# Side-chain swaps in a minibinder for a CopG-like protein

The target was a bacterial CopG-like ribbon-helix-helix domain-containing protein: MAAEKTVSMSFRVSPRFKALLEVAAARENRSLTNMLETLLYAHCEQHGLEEPRPSASRAKGAKQ

The starting design was a 94-residue minibinder: SLSAAERLLRALLAFIAANYQLVAENNPGGPPALTIRVNEDDDDDALDIHVEIDGIPFPPQEFDLDEDNADEQIAAMRQAHERFKEAVEREKNQ

Predicted starting complex, target first:
């Protein structure tokens, strides 16, 4: 029986953490999801790490 | 100095990035896809963040990020990454 080949991470974050993210997202007119993606990509670029690739459905929409 | 919430956010990003890099370096198919989903809970003020990285199977990892336990949760994330790294290394040595 093959399991999906994934690493899953789940985070339940406090209201204070959520508020921090909400302020950042609002300043840049981003959804919370997109804000997290943006911050992650910036972190990877800043540290010379491999930039994460988005899912195929999202990549299709972004590249056009 | 950074607040506890800011330290948690930085640690979260570093943890996700470190796990992604590890998979990318060890995935035969090349750099994998990463998916982030965010769900707001209508019944309280909390937020659920779910991240998946394709490529290498590993048990789900769960964290409860709160300002009151920030140092403990930062350490927990660091230890979880080290356990994942050890599992990947063990697989390579078979």
């Amino acid at each position: 029986m093959a399991a999906e080949k994934t690493v899953s991470m789940s985070f339940r974050v406090s209201p204070r953490f959520k508020a921090l993210l909400e302020v950042a997202a609002a300043r840049e007119n981003r959804s919370l999801t997109n804000m997290l993606e943006t911050l992650l990509y910036a972190h990877c670029e800043q540290h010379g790490l491999e930039e994460p690739r988005p899912s195929a459905s999202r990549a299709k929409g972004a590249k056009q | 100095s950074l607040s506890a919430a800011e330290r948690l956010l930085r640690a979260l990003l570093a943890f996700i990035a470190a796990n992604y890099q590890l998979v990318a370096e060890n995935n035969p198919g090349g750099p994998p896809a990463l998916t982030i989903r965010v769900n707001e809970d209508d019944d309280d003020d909390a937020l659920d963040i779910h991240v998946e990285i394709d490529g290498i199977p590993f048990p789900p990892q769960e964290f409860d990020l709160d300002e009151d336990n920030a140092d403990e949760q930062i350490a927990a994330m660091r230890q979880a990454h080290e356990r994942f790294k050890e599992a990947v290394e063990r697989e390579k040595n078979q």

The site centred on the target's strand from Thr6 to Val13, which paired with the binder's second and third strands. The binder's first helix and first strand covered a hydrophobic surface that included target Met9, Phe11, Phe17, Leu36, Leu39 and Leu40, and they reached the target loop around Glu50 to Arg53.

Every structure and outcome here reflects a model's prediction, and none was measured in a laboratory. Each candidate was made from the baseline, the best design up to that point, and compared with it.

## Leu13Tyr/Ala33Glu/Ile53Leu

Leu13Tyr/Ala33Glu/Ile53Leu ranked far lower than the starting design. In the binder's first helix, Leu13 had rested on target Leu39, Leu40 and His43, whereas tyrosine met Met35, Leu36 and Leu39. Binder Ile16 also lost target Leu40, suggesting that the ring disturbed the helix's seating. In the binder's strands, Glu33 found no steady partner and Leu53 kept the isoleucine's contacts.

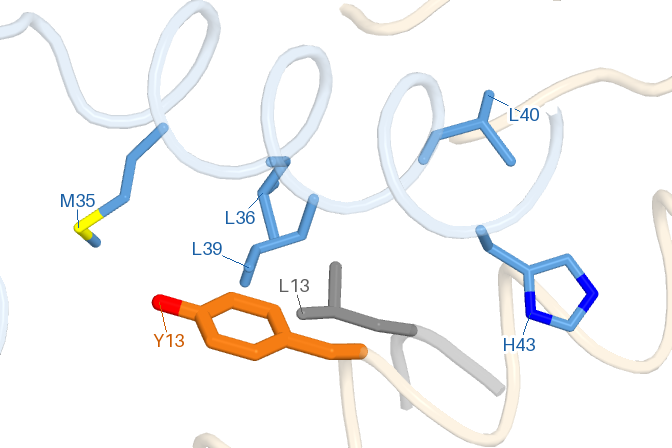
Leu13Tyr near target Met35, Leu39 and Leu40, with the old side chain gray, the new one orange and target residues blue. These views use one predicted model apiece and draw its polar contacts as dashes; the text counts only contacts that most of the models share.

## Leu13Tyr/Tyr20Gln/Leu34Tyr

Leu13Tyr/Tyr20Gln/Leu34Tyr was predicted to be severely damaging. Binder Leu13 and Leu34 had shared target Leu40, while binder Tyr20 and Leu34 had both touched target Pro52 and hydrogen-bonded to the Arg53 backbone. The candidate could not be placed reliably on the target, so its new contacts were unknown. Altering these linked positions together may have removed too much support.

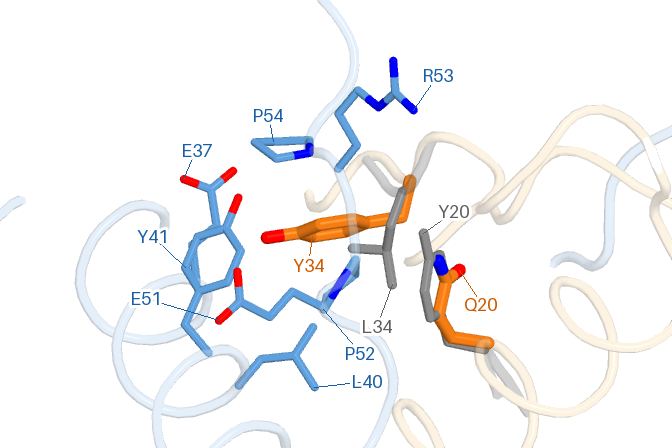
Leu34Tyr and Tyr20Gln with target Leu40, Pro52 and Arg53.

## Leu9Ile/Leu13Glu

With Leu9Ile/Leu13Glu, both in the first helix, the design was expected to be a much weaker binder. Position 9 exchanged target Phe17 and Leu20 for Leu21. Glu13 kept target Leu39 but lost Leu40 and His43. Burying a carboxylate among leucines costs it its hydration, a plausible penalty here, although the isoleucine may also have contributed.

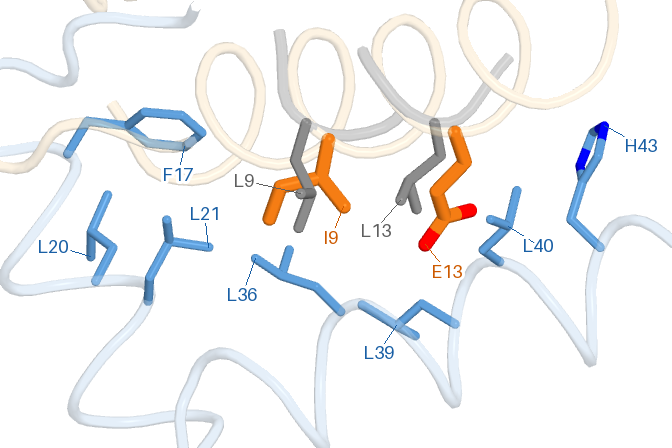
Leu9Ile and Leu13Glu with target Phe17, Leu20, Leu21, Leu39 and Leu40.

## Leu13Asn/Val51Glu/Glu52Pro

Leu13Asn/Val51Glu/Glu52Pro was expected to reduce affinity sharply, and no dependable bound arrangement emerged. The swaps put polar groups where binder Leu13 had met target Leu39 and Leu40 and binder Val51 had met target Met9. Proline, which lacks a backbone amide hydrogen, could also have distorted the binder's second strand. Any of these might have been enough.

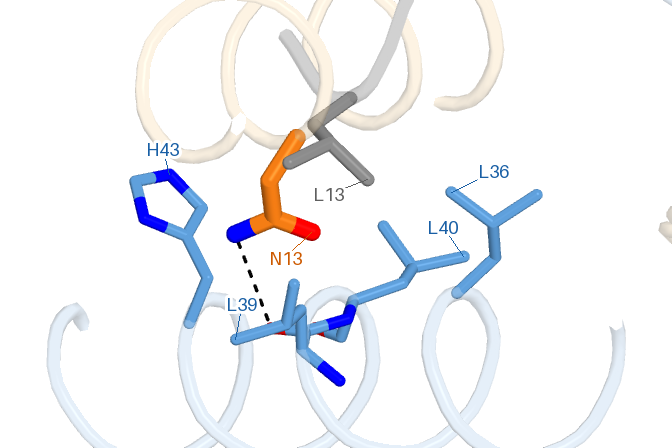
Leu13Asn with target Leu36, Leu39, Leu40 and His43.

## Leu47Gln/Leu65Ile

Leu47Gln/Leu65Ile was predicted to be tolerated, and the baseline stayed. Second-strand Leu47 had paired with target Val13 and touched Lys18 and Leu32, but glutamine touched only Ser10. On the third strand, Ile65 retained the leucine's contacts and added target Phe17. That gain may have offset the loss, or position 47 may have mattered little.

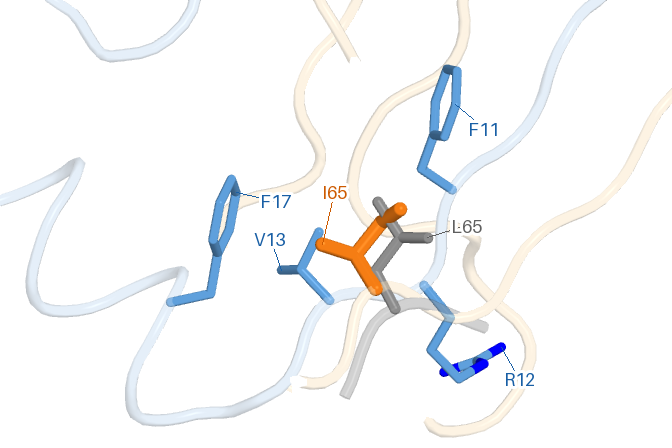
Leu65Ile with target Phe11, Val13 and Phe17.

## Asp45Ser/Ala46Glu

The loop swaps Asp45Ser/Ala46Glu ranked level with the baseline and were not kept. Ser45 only grazed target Pro15, on which the aspartate had rested. Glu46 took up that contact and, unlike alanine, formed a salt bridge with target Arg12. Binder Asp44 lost its own bridge to that arginine, so one ion pair apparently just replaced another.

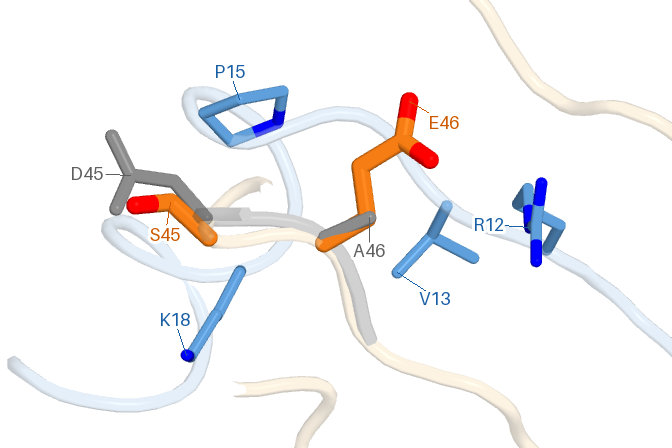
Ala46Glu and Asp45Ser with target Arg12, Pro15 and Lys18.

## Pro60Gln/Glu62Ile

Pro60Gln/Glu62Ile was expected to leave affinity about unchanged and was set aside. The loop proline had brushed target Ser8, whereas glutamine lay against it and hydrogen-bonded to Ser10. Third-strand position 62 hardly reached the target with either side chain. A hydrogen bond that replaces bonds to water often gains little, which could explain the result.

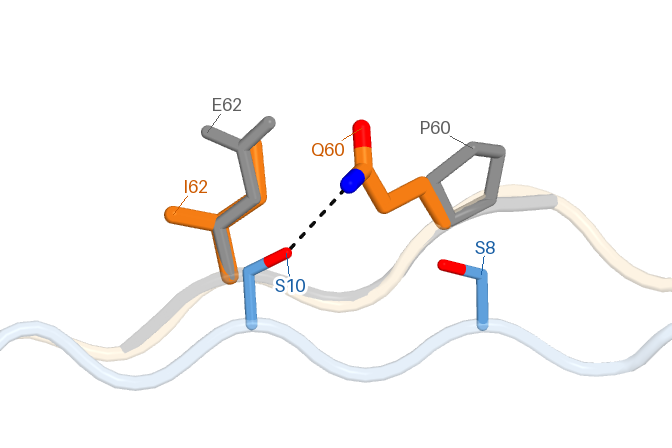
Pro60Gln and Glu62Ile with target Ser8 and Ser10.

## Ala17Lys/Pro32Gln/Ala33Asp

For Ala17Lys/Pro32Gln/Ala33Asp, the predicted damage was large. In the first helix, lysine reached target His43 and Cys44, which alanine had only skimmed. However, positions 32 and 33 lost their light contact with target Arg53, and binder Tyr20 and Gln21 lost their hydrogen bonds to the backbone of the same loop. The added packing seemed to come at the expense of holding that loop.

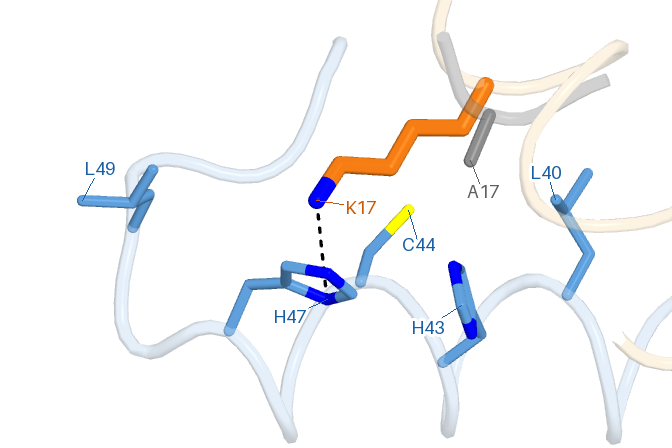
Ala17Lys with target Leu40, His43, Cys44 and Leu49.

## Ala5Thr/Asp54Thr/Pro57Asp

Ala5Thr/Asp54Thr/Pro57Asp was predicted to be advantageous and became the baseline. Early in the first helix, threonine settled against target Phe17 and Leu20, which alanine had scarcely reached. Thr54 remained peripheral, and Asp57 touched target Lys5 as proline had, while neighbouring binder Ile56 gained a backbone hydrogen bond with target Thr6. Either fuller helix packing or longer strand pairing could have been responsible.

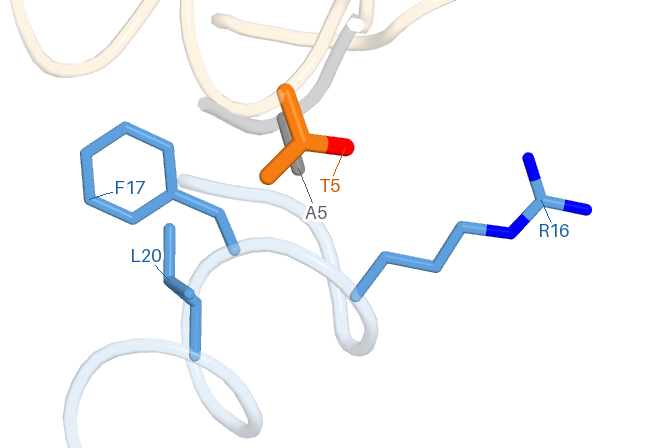
Ala5Thr with target Arg16, Phe17 and Leu20.

## Leu47Gly/Glu52Ile/Gln61Tyr

The strand swaps Leu47Gly/Glu52Ile/Gln61Tyr ranked alongside the new baseline without replacing it. Glycine gave up the leucine's packing against target Val13, Lys18 and Leu32 but preserved the backbone bond to Val13. Position 52 still touched target Thr6, and Tyr61 added target Val7. As with the earlier glutamine, the Leu47 side chain appeared dispensable, though compensation remained possible.

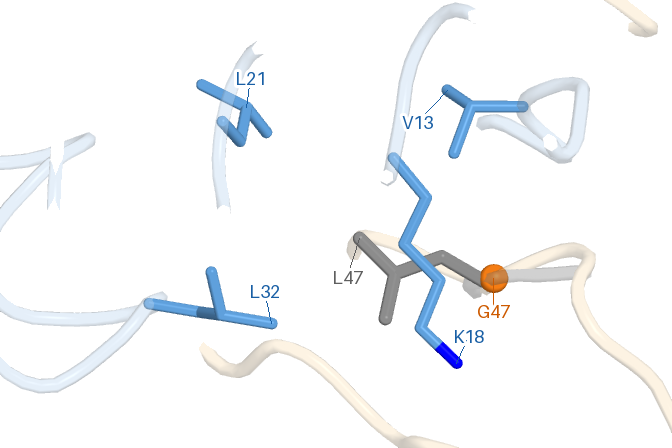
Leu47Gly with target Val13, Lys18 and Leu32.

## Leu12Met/Tyr20Phe

In the first helix, Leu12Met/Tyr20Phe was predicted to be tolerated but was not carried forward. Methionine kept target Phe11 and added Phe17. Phenylalanine, lacking the hydroxyl, lost the hydrogen bond to target Arg53 but stayed on Glu50 and Pro52 and added Glu51. Preserving size and hydrophobic character may have sufficed.

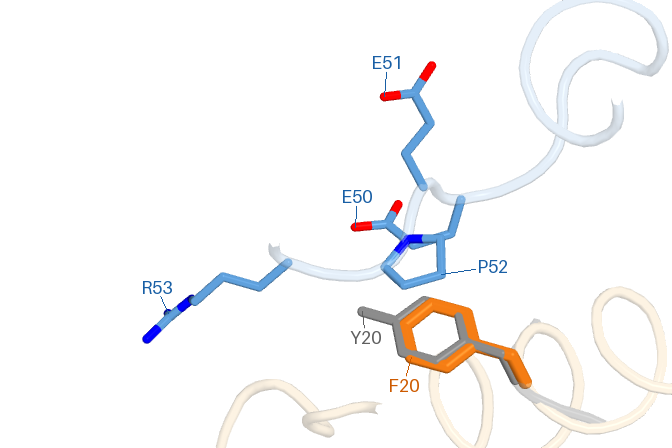
Tyr20Phe with target Glu50, Glu51, Pro52 and Arg53.

## Phe15Leu/Ala33Glu

Phe15Leu/Ala33Glu was expected to enhance affinity and became the baseline. In the first helix, leucine covered target Met9 and Phe11 as phenylalanine had. On the first strand, the longer glutamate reached target Pro54 as well as Ser55. Binder Asp48 also regained a salt bridge with target Arg12. Neither swap was isolated, but the result suggested that Ala33Glu was not the main liability when it accompanied Leu13Tyr/Ile53Leu.

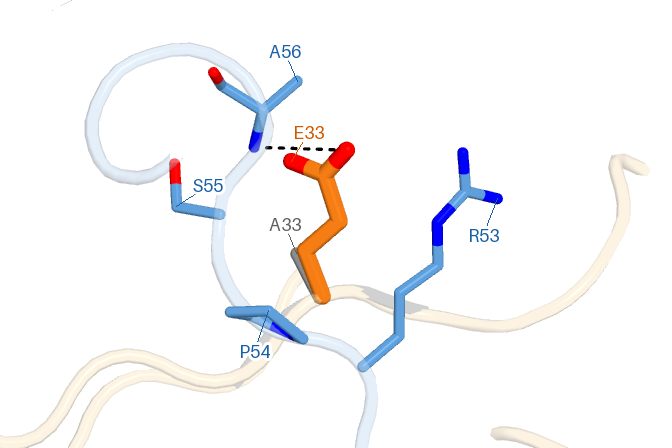
Ala33Glu with target Arg53, Pro54 and Ser55.

## Leu8Val/Leu13Ala/Val38Leu

Leu8Val/Leu13Ala/Val38Leu ranked far lower. Val8 still touched target Phe17, and first-strand Leu38 added target Leu36 to Leu32 and Thr33, but Ala13 lost target Leu40. Binder Leu9 moved from target Phe17 to Leu21 and Leu39, and binder Ile16 left target Phe11. The smaller side chains may have let the first helix slip.

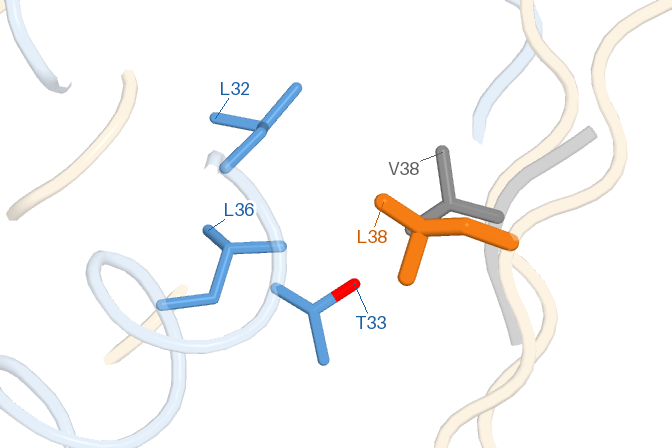
Val38Leu with target Leu32, Thr33 and Leu36.

## Leu9Thr/Pro60Asn/Phe63Tyr

The Leu9Thr/Pro60Asn/Phe63Tyr candidate was expected to be a weaker binder. Loop residue Asn60 gained hydrogen bonds to target Ser8, Ser10 and the Met9 backbone, while third-strand Tyr63 kept its pairing and its contact with target Phe11. Thr9 still met target Phe17 but offered less nonpolar surface than leucine, a possible cost that the new polar contacts did not repay.

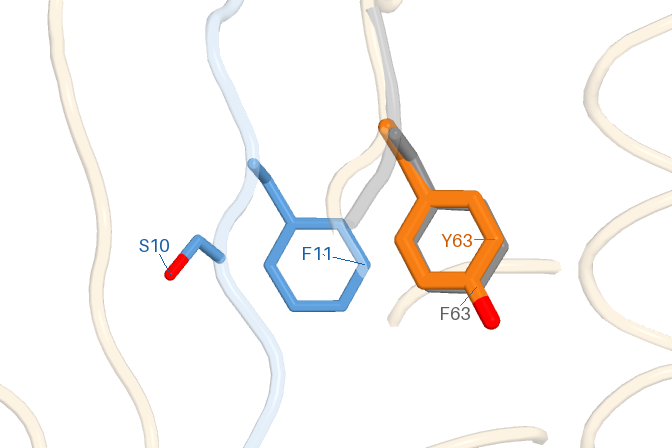
Phe63Tyr with target Ser10 and Phe11.

## Leu8Arg/Asp57Met

Leu8Arg/Asp57Met was expected to reduce affinity greatly. Arginine remained against target Phe17, and methionine remained against target Lys5 but lacked the aspartate's hydrogen bond to the Thr6 backbone. These modest contact changes did not explain so large a drop. Placing a charge on the hydrophobic face of the first helix was one possible cause.

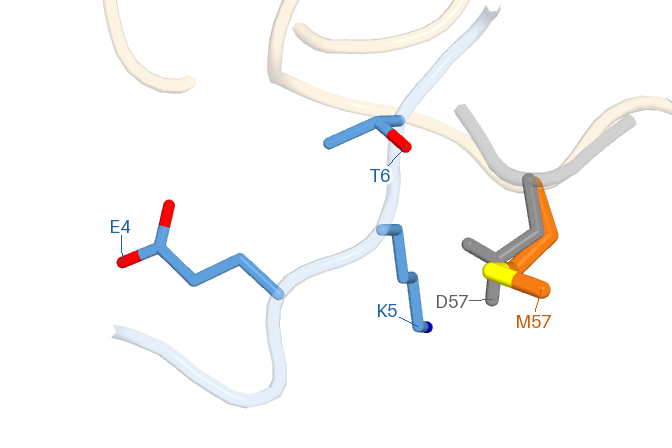
Asp57Met with target Glu4, Lys5 and Thr6.

## Pro32Tyr/Asp68Asn/Phe84Trp

Pro32Tyr/Asp68Asn/Phe84Trp was predicted to be highly damaging. In the binder's second helix, tryptophan lost the phenylalanine's contact with target Val7. In its loops, Tyr32 made only glancing contacts and position 68 still had no steady partner. Binder Tyr20 and Gln21 lost their hydrogen bonds to target Arg53 and Glu50, as in the Pro32Gln candidate, so the proline may have helped organize this region.

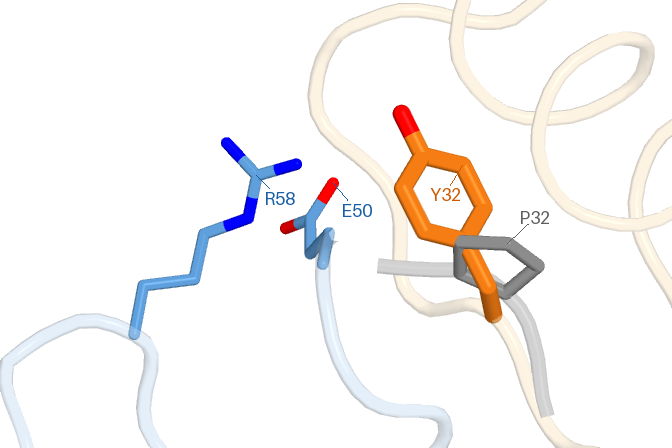
Pro32Tyr with target Glu50 and Arg58.

## The final design: Ala5Thr/Phe15Leu/Ala33Glu/Asp54Thr/Pro57Asp

The best design overall had this sequence: SLSATERLLRALLALIAANYQLVAENNPGGPPELTIRVNEDDDDDALDIHVEITGIDFPPQEFDLDEDNADEQIAAMRQAHERFKEAVEREKNQ

It ranked far higher than the starting design, and its interface was predicted with confidence.

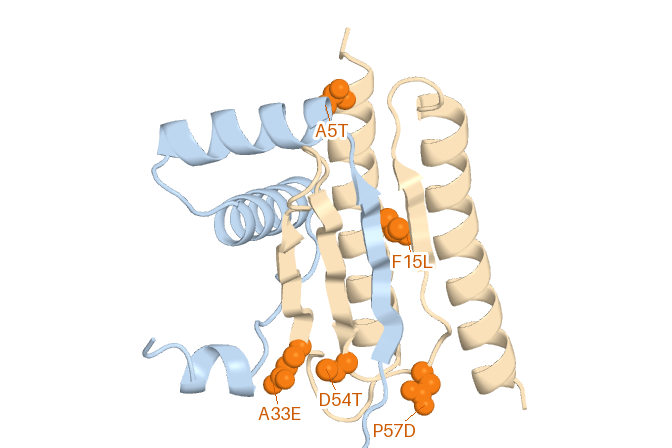
The final complex, with the target pale blue, the binder pale orange and side chains that differ from the start as orange spheres.

## What the predictions favored

The predictions favored a binder that paired with the target strand from both sides, through the backbones of positions 47 to 53 and 61 to 65. Hydrophobic binder residues Ile49, Val51, Ile53, Phe63 and Leu65 covered target Met9, Phe11 and Val13, and binder Phe84 met target Val7. Binder Leu34, Ile36 and Val38 lined the target helix from Leu32 to Leu40.

On the binder's first helix, they favored leucine at 8 and 9 against target Phe17, nonpolar residues at 12, 15 and 16 against target Phe11, and leucine at 13 against target Leu39 and Leu40. Toward the edges, an aromatic ring at binder position 20 suited the target loop, and acidic residues suited target Arg12. Binder Thr5, Glu33 and Asp57 extended the contacts, though each helped only as part of a group.

The clearest change to avoid was replacing binder Leu13: candidates with aromatic, charged, polar or small residues there all ranked far lower, albeit always with other swaps. The same caution applied, on less evidence, to binder Leu8, Leu9 and Pro32. Extra hydrogen bonds to the target's serines brought no predicted gain, so preserving the hydrophobic fit appeared to matter more than adding polar contacts.